# Mutating a nanobody against a HypC-family chaperone

The target is a HypC/HybG/HupF family hydrogenase formation chaperone from a Hadesarchaea archaeon.

Target sequence: MCLGVTGRVKKVEGQKVVVDFGGIEKRAVAVQEVREGEIVIVHAGLIIGKIKEEDYQRNLEELRLLSTS

Starting nanobody: QVQLVESGGGSVQAGGSLRLSCAASGSISLISAIGWFRQAPGKEREGVAALIISTGDTYYADSVKGRFTVSLDNAKNTVYLQMNSLKPEDTALYYCAAVRDFDVSKEHPYEEIYWGQGTQVTVSA

A model of the two together, with the target as the first chain:
């Protein structure tokens, strides 16, 4: 199970990457190549994976439904 | 404030093995992960492997998965990269990097990533 937090790449500055987590930005270090707009998983300051946009949107919808209940 | 000392580089024939070491010292209690990166001549630096210190979880680039293993010796504050089944395309300058996790909403004078000087790995056909 991944303990990371999912966010969207906002800016890439070499190995430093700014990731947006719904309004909270965090700098992470990329082990793999990433591009602006991609969805990434961040843990302990590292980008440890990418996920598809559709999976990301599904995760957001699940969180939204939980917050309305 | 973090010092990283790499060692273990050298020349080897394809199919061979090498073990790189990265000894960390200084203000290391704030380091959340240690990674290995490499840069071949004329190419951009790329990630190779990383280890999260608190959990021991490891992550690898697809090109090295199954051949390279990263590990930690907590007693020596040293991270290793065991490289097996080496290929000519693994030839590069290998860097150890220490990553510090912190709140992105705050600016500070410290770097998010600290680099070693690199150690050369050369794999001949």

Numbering runs sequentially along each chain, without an antibody numbering scheme. Every structure and outcome here is a model's prediction, not a laboratory measurement.

The site combines a polar patch on the target (Gln15, Lys16, Arg27) with largely nonpolar surface (Val29, Ala44, Gly45, Leu46, Ile48). The nanobody's CDR1 and CDR2 meet the stretch from His43 to Ile48. Its CDR3 reaches Lys16, Arg27, Val29, Ala44 and Gly45, while framework residues touch Gln15 and Val29.

## 1. Ser54Glu + Glu111Ile

The model suggests that Ser54Glu + Glu111Ile leaves affinity higher than in the starting design. In CDR3, Glu111's salt bridge to target Lys16 gives way to Ile111 packing against Lys16, Arg27 and Ala28. Binder Ile113 also gains Lys16, while Glu112 loses its Arg27 salt bridge. CDR2 position 54 has no stable contact either way, so the gain plausibly comes from covering the greasy stems of lysine and arginine. Both mutations enter the running best.

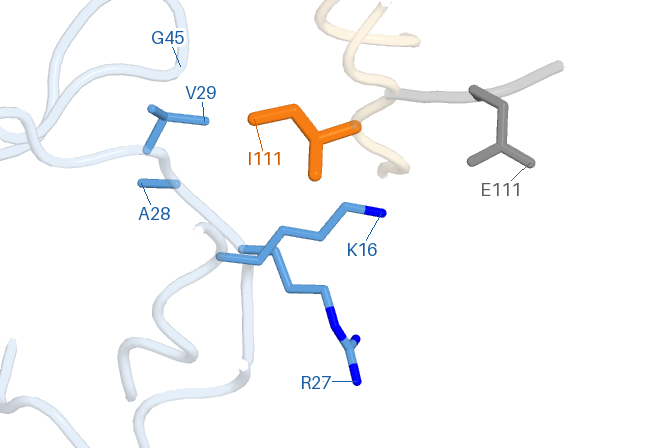
Glu111Ile beside target Lys16, Arg27 and Ala28, with the old side chain gray, the new one orange and target residues blue. Each close-up shows one of several predicted models, with close polar atoms joined by dashes; only those that persist from model to model count as bonds in the text.

## 2. Ser32Lys + Tyr59Trp

Once Ser32Lys + Tyr59Trp is made, the predicted interaction is severely undermined, and the model cannot place the nanobody reliably. In the running best, CDR1 Ser32 hydrogen-bonds to the backbone of target Ala44, and CDR2 Tyr59 rests on Ile48. Either larger replacement might crowd its site.

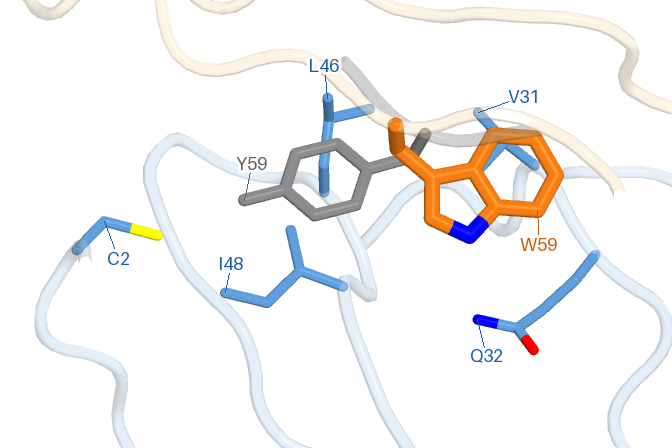
Tyr59Trp near target Leu46 and Ile48.

## 3. Ala33Phe + Val99His

It would seem that Ala33Phe + Val99His leaves predicted affinity far lower, with no dependable pose. CDR1 Ala33 touches target Leu46, and CDR3 Val99 touches Val29. A phenyl ring may not fit the first spot, and histidine brings polarity to the second.

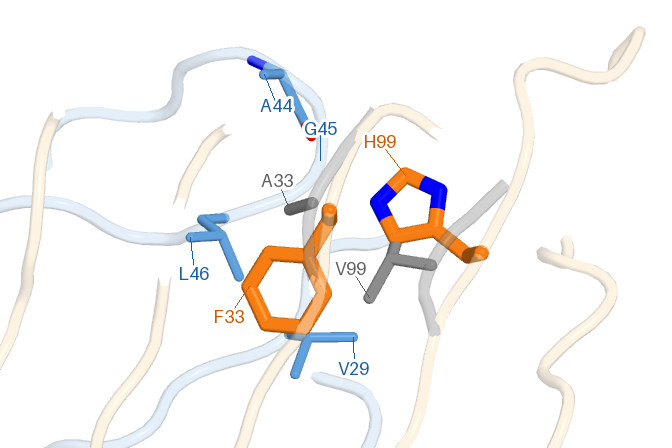
Ala33Phe + Val99His overlaid on the earlier pose, near target Val29 and Leu46.

## 4. Ser32Ile + Ile52Thr

The model suggests that Ser32Ile + Ile52Thr lowers affinity sharply, leaving the binding mode uncertain. Isoleucine at 32 lacks the hydroxyl that can bond to target Ala44. Threonine at CDR2 position 52 offers less nonpolar surface to His43 and Ala44.

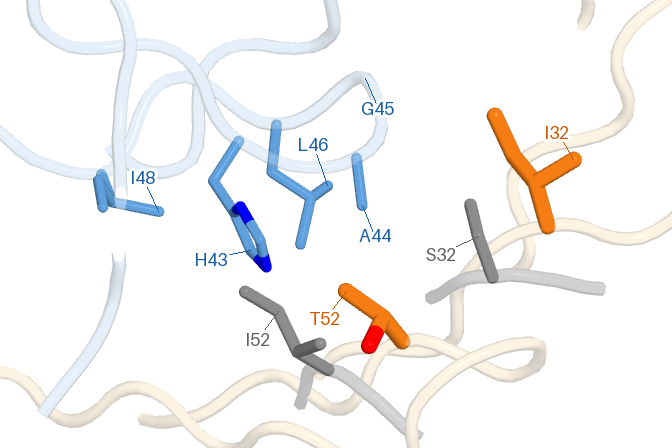
Ser32Ile + Ile52Thr near target His43 and Ala44.

## 5. Ala33Leu + Ile52Phe

With Ala33Leu + Ile52Phe, the modelled interaction is badly weakened and no convincing complex emerges. Both mutations keep the hydrophobic character facing target Leu46, His43 and Ala44, so added bulk is a likelier problem than polarity.

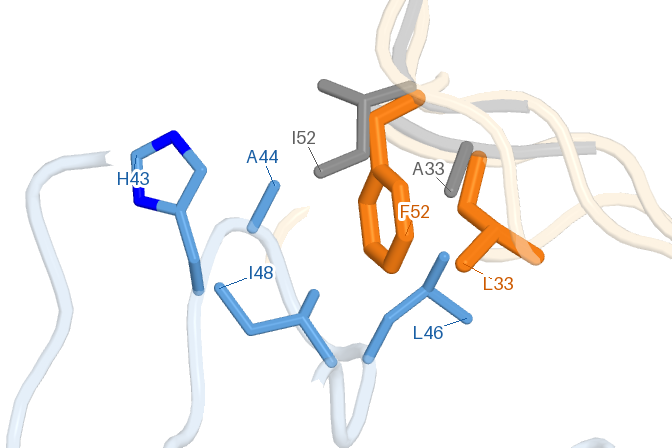
Ala33Leu + Ile52Phe overlaid on the earlier pose, near target His43, Ala44 and Leu46.

## 6. Tyr59Glu + Ile111Tyr

Tyr59Glu + Ile111Tyr appears to leave predicted affinity far lower, without a trustworthy pose. Glutamate replaces the ring lying on target Ile48 with a charge, while tyrosine may be the wrong shape for Ile111's place beside Lys16, Arg27 and Ala28.

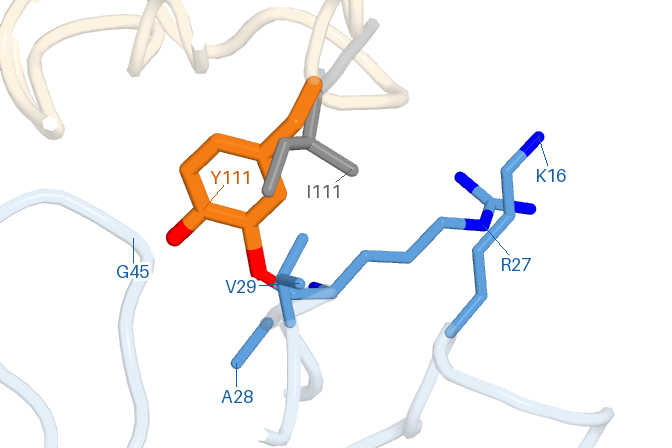
Ile111Tyr near target Lys16, Arg27 and Ala28.

## 7. Ile111Asn + Ile113Val

The model suggests that Ile111Asn + Ile113Val leaves affinity lower than before. Asn111 only grazes target Arg27, giving up Lys16 and Ala28. The shorter Val113 loses Lys16 and hardly reaches Val29. Thinner CDR3 packing probably explains the drop.

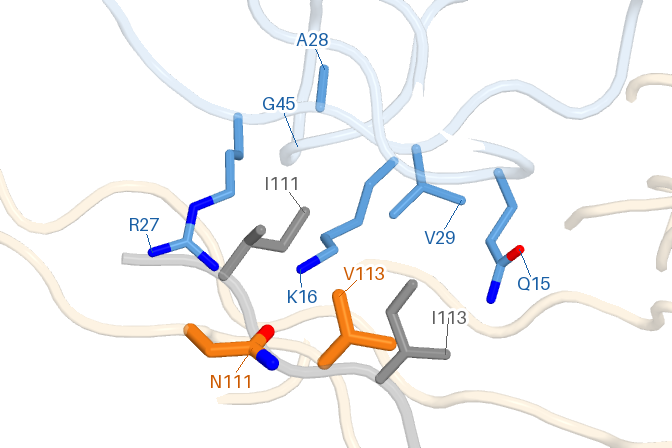
Ile111Asn + Ile113Val near target Lys16, Arg27 and Val29.

## 8. Tyr59Trp + Ile111Arg

Once Tyr59Trp + Ile111Arg is made, the computed interaction is greatly weakened and the nanobody's placement is unresolved. Arginine brings positive charge toward target Lys16 and Arg27, which could repel it. Tryptophan over Ile48 may also be responsible.

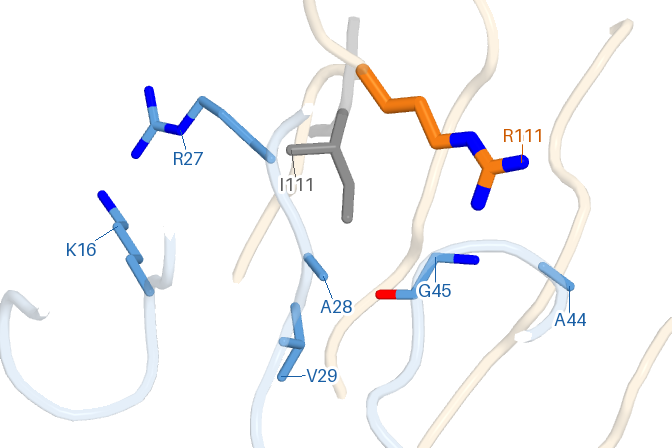
Ile111Arg near target Lys16 and Arg27.

## 9. Tyr59Ser + Asp101Asn

It would seem that Tyr59Ser + Asp101Asn leaves predicted affinity much lower. Ser59 trades packing on target Ile48 for a hydrogen bond to the Ile47 backbone. CDR3 position 101 lets go of Gly45, and binder Ala50 loses Val31. A new salt bridge from binder Asp103 to Lys26 apparently cannot replace that packing.

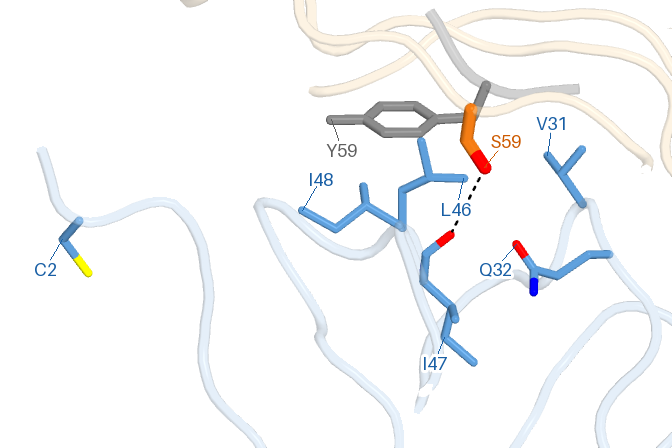
Tyr59Ser near target Ile47 and Ile48.

## 10. Asp57Phe + Ile111Asp

The model suggests that Asp57Phe + Ile111Asp reduces affinity greatly. CDR2 position 57, previously without a stable contact, now reaches target Leu3. However, Asp111 only brushes Lys16 and Arg27, and binder Ala50 loses Val31. Complementary charge seems a poor substitute for isoleucine's packing here.

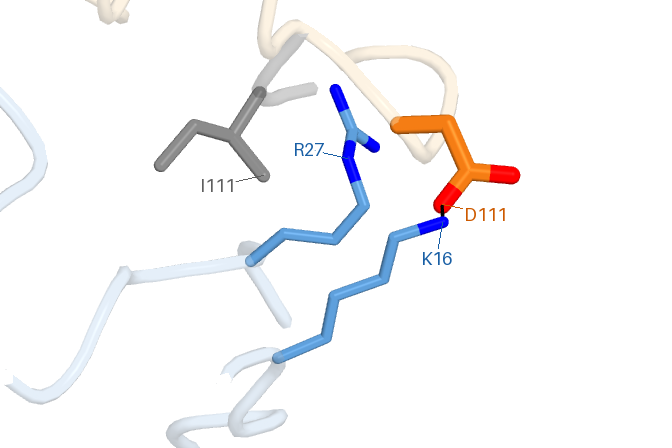
Ile111Asp near target Lys16 and Arg27, with the old binder overlaid on the new pose.

## 11. Ser32Phe + Asp101Tyr

After Ser32Phe + Asp101Tyr, the predicted interaction is severely undermined and no pose is credible. Aromatic rings replace small polar side chains against target Ala44 and Gly45, possibly crowding this loop and removing serine's hydrogen bond.

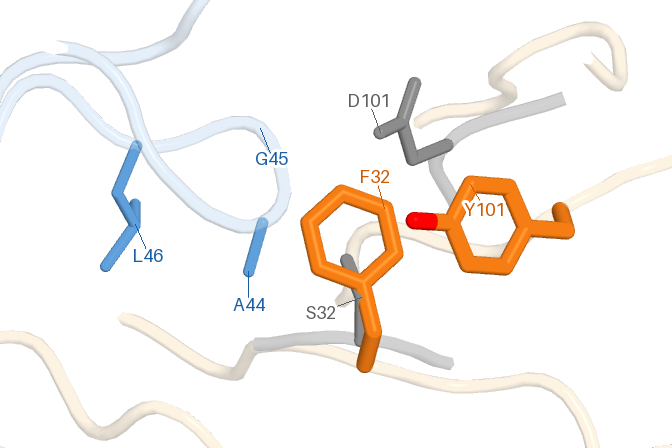
Ser32Phe + Asp101Tyr overlaid on the earlier pose, near target Ala44 and Gly45.

## 12. Ser32Lys + Ile113Leu

Ser32Lys + Ile113Leu seems to leave modelled affinity far lower, with the docking uncertain. Leucine changes the branching against target Lys16 and Val29. Lysine beside Ala44 is the more drastic change and also features in design 2, but it is never tested alone.

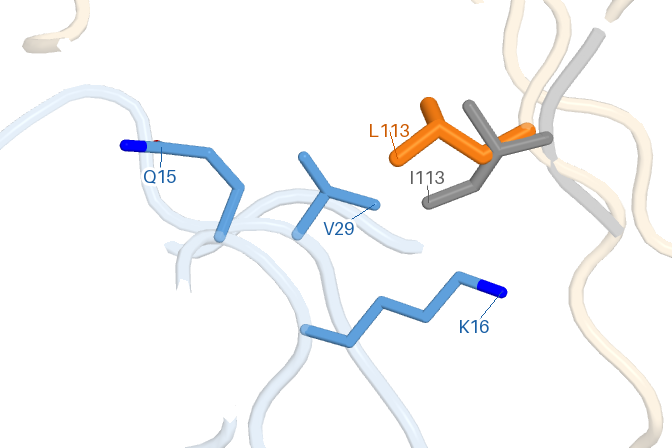
Ile113Leu near target Lys16 and Val29.

## 13. Pro109Leu + Ile113Val

The model suggests that Pro109Leu + Ile113Val leaves affinity about where it was. In CDR3, Leu109 contacts target Lys26 as proline does. Val113 only skims Lys16 and Val29, while framework Phe37 gains Val31. Valine's tolerance here points toward Asn111 as the main cost in design 7. Neither mutation is kept.

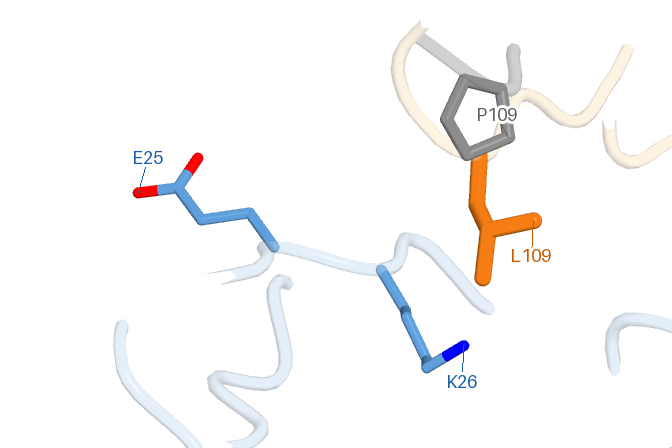
Pro109Leu near target Glu25 and Lys26.

## 14. Tyr59Leu + Ile113Phe

Once Tyr59Leu + Ile113Phe is made, the predicted interaction is much weaker and lacks a reliable pose. Leucine removes the flat ring over target Ile48, while phenylalanine adds bulk against Lys16 and Val29. Staying hydrophobic is apparently not enough.

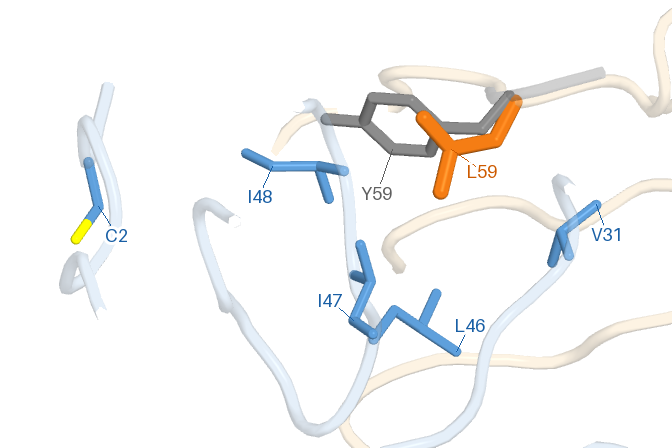
Tyr59Leu near target Leu46 and Ile48.

## 15. Ser32Gly + Ile111Phe

It would seem that Ser32Gly + Ile111Phe leaves computed affinity far lower. Gly32 loses the hydrogen bond to target Ala44. Phe111 leaves Lys16, Arg27 and Ala28 for Lys26, Val42, Ala44 and Gly45. Binder Ile52 loses Ala44 and Ile113 loses Lys16, suggesting that the ring finds its new seat at the expense of the surrounding fit.

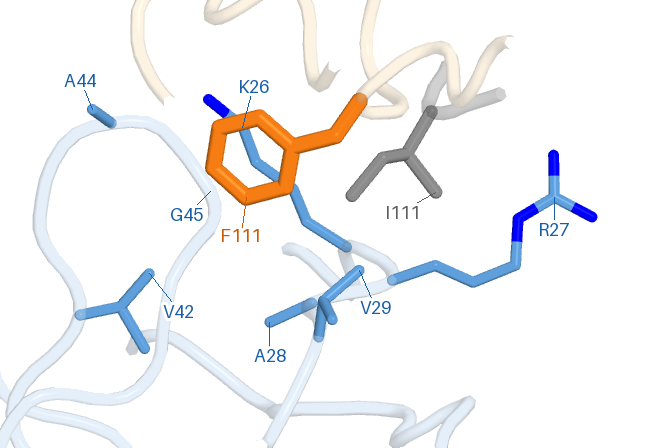
Ile111Phe near target Lys26, Val42, Ala44 and Gly45.

## 16. Pro109Asp + Tyr110Asn

The model suggests that Pro109Asp + Tyr110Asn leaves affinity higher than before. Position 109 moves from target Lys26 to Lys16 and Arg27, forming a salt bridge with Lys16. Tyr110 has no lasting contact, whereas Asn110 lies against Lys26 and Arg27 and hydrogen-bonds to the Arg27 backbone. Binder Phe37 also gains Val31. The pair plausibly complements the basic patch while leaving Ile111 in place, and both mutations join the running best.

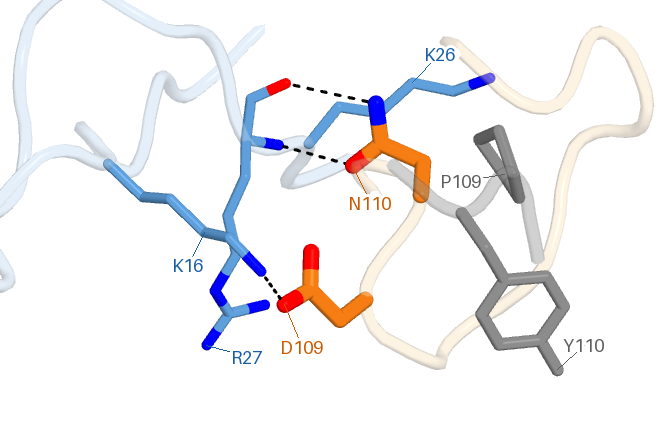
Pro109Asp + Tyr110Asn near target Lys16, Lys26 and Arg27, with the old binder overlaid on the new pose.

## 17. Ser32Asp + Val99Trp

With Ser32Asp + Val99Trp, the predicted interaction stays about as strong as in the running best. Trp99 extends from target Val29 to Gly45 and Leu46 and hydrogen-bonds to the Ala44 backbone, as does binder Asp101. Binder Phe102 gains Phe21 and Lys26. Meanwhile, Asp32 loses serine's hydrogen bond, Asp101 leaves Gly45, and Asp109 loses both its salt bridge and Arg27. Gains and losses seem to cancel, and the pair is not kept.

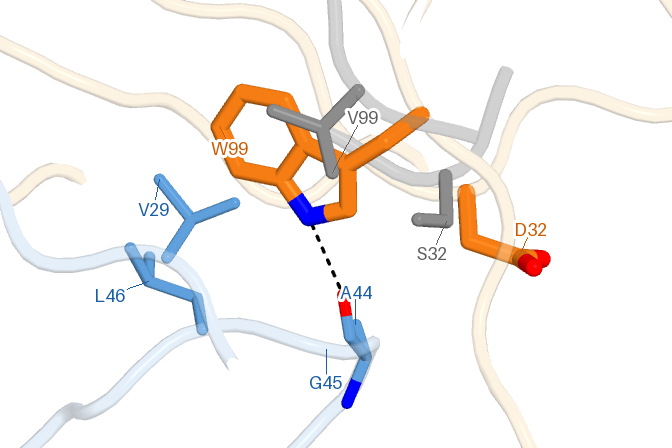
Ser32Asp + Val99Trp near target Val29, Ala44, Gly45 and Leu46.

## 18. Ser32Asp + Ala33Ser

Ser32Asp + Ala33Ser appears to leave predicted affinity essentially unchanged. Asp32 touches target Ala44 without hydrogen-bonding, but Ser33 supplies a bond to that backbone while still contacting Leu46, perhaps compensating. Binder Asp103 gains a salt bridge to Lys26, and Asp101 loses Ala44. The running best stands.

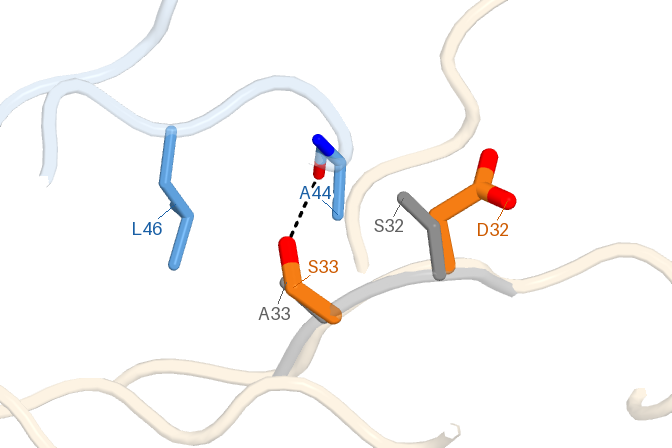
Ser32Asp + Ala33Ser near target Ala44 and Leu46.

## The best design

Design 16 is the best overall, carrying Ser54Glu + Pro109Asp + Tyr110Asn + Glu111Ile. It is predicted to bind far better than the start, with moderate confidence in the interface.

Final sequence: QVQLVESGGGSVQAGGSLRLSCAASGSISLISAIGWFRQAPGKEREGVAALIIETGDTYYADSVKGRFTVSLDNAKNTVYLQMNSLKPEDTALYYCAAVRDFDVSKEHDNIEIYWGQGTQVTVSA

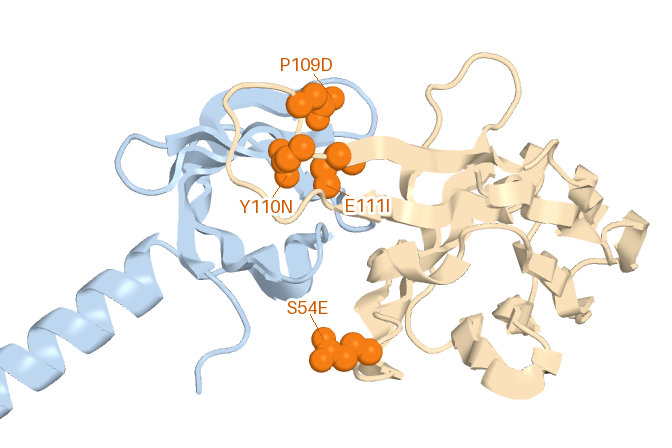
The final complex, with the target pale blue, the binder pale orange and mutated side chains as orange spheres.

## What the target wants

Mutations come in pairs, so individual preferences are inferences. Against the target's Lys16, Lys26 and Arg27, the predictions favor an acidic residue at binder position 109, a small hydrogen-bonding amide at 110 and isoleucine at 111. Designs replacing Ile111 with aromatic, polar or charged residues all fare worse. Beside target Val29, they favor isoleucine or valine at 113, while 99 accepts valine or, alongside Asp32, tryptophan.

Around target Ala44 to Ile48, the predictions favor small side chains at binder 32 and 33, with a hydrogen bond to the Ala44 backbone, and keeping Ile52, Tyr59 and Asp101. Framework Phe37 and Trp115 complete the interface at Gln15, with Phe37 also covering Val29 and Val31. The changes to avoid are bulk at 32 and 33, replacement of Tyr59, and trading established packing for an isolated new contact.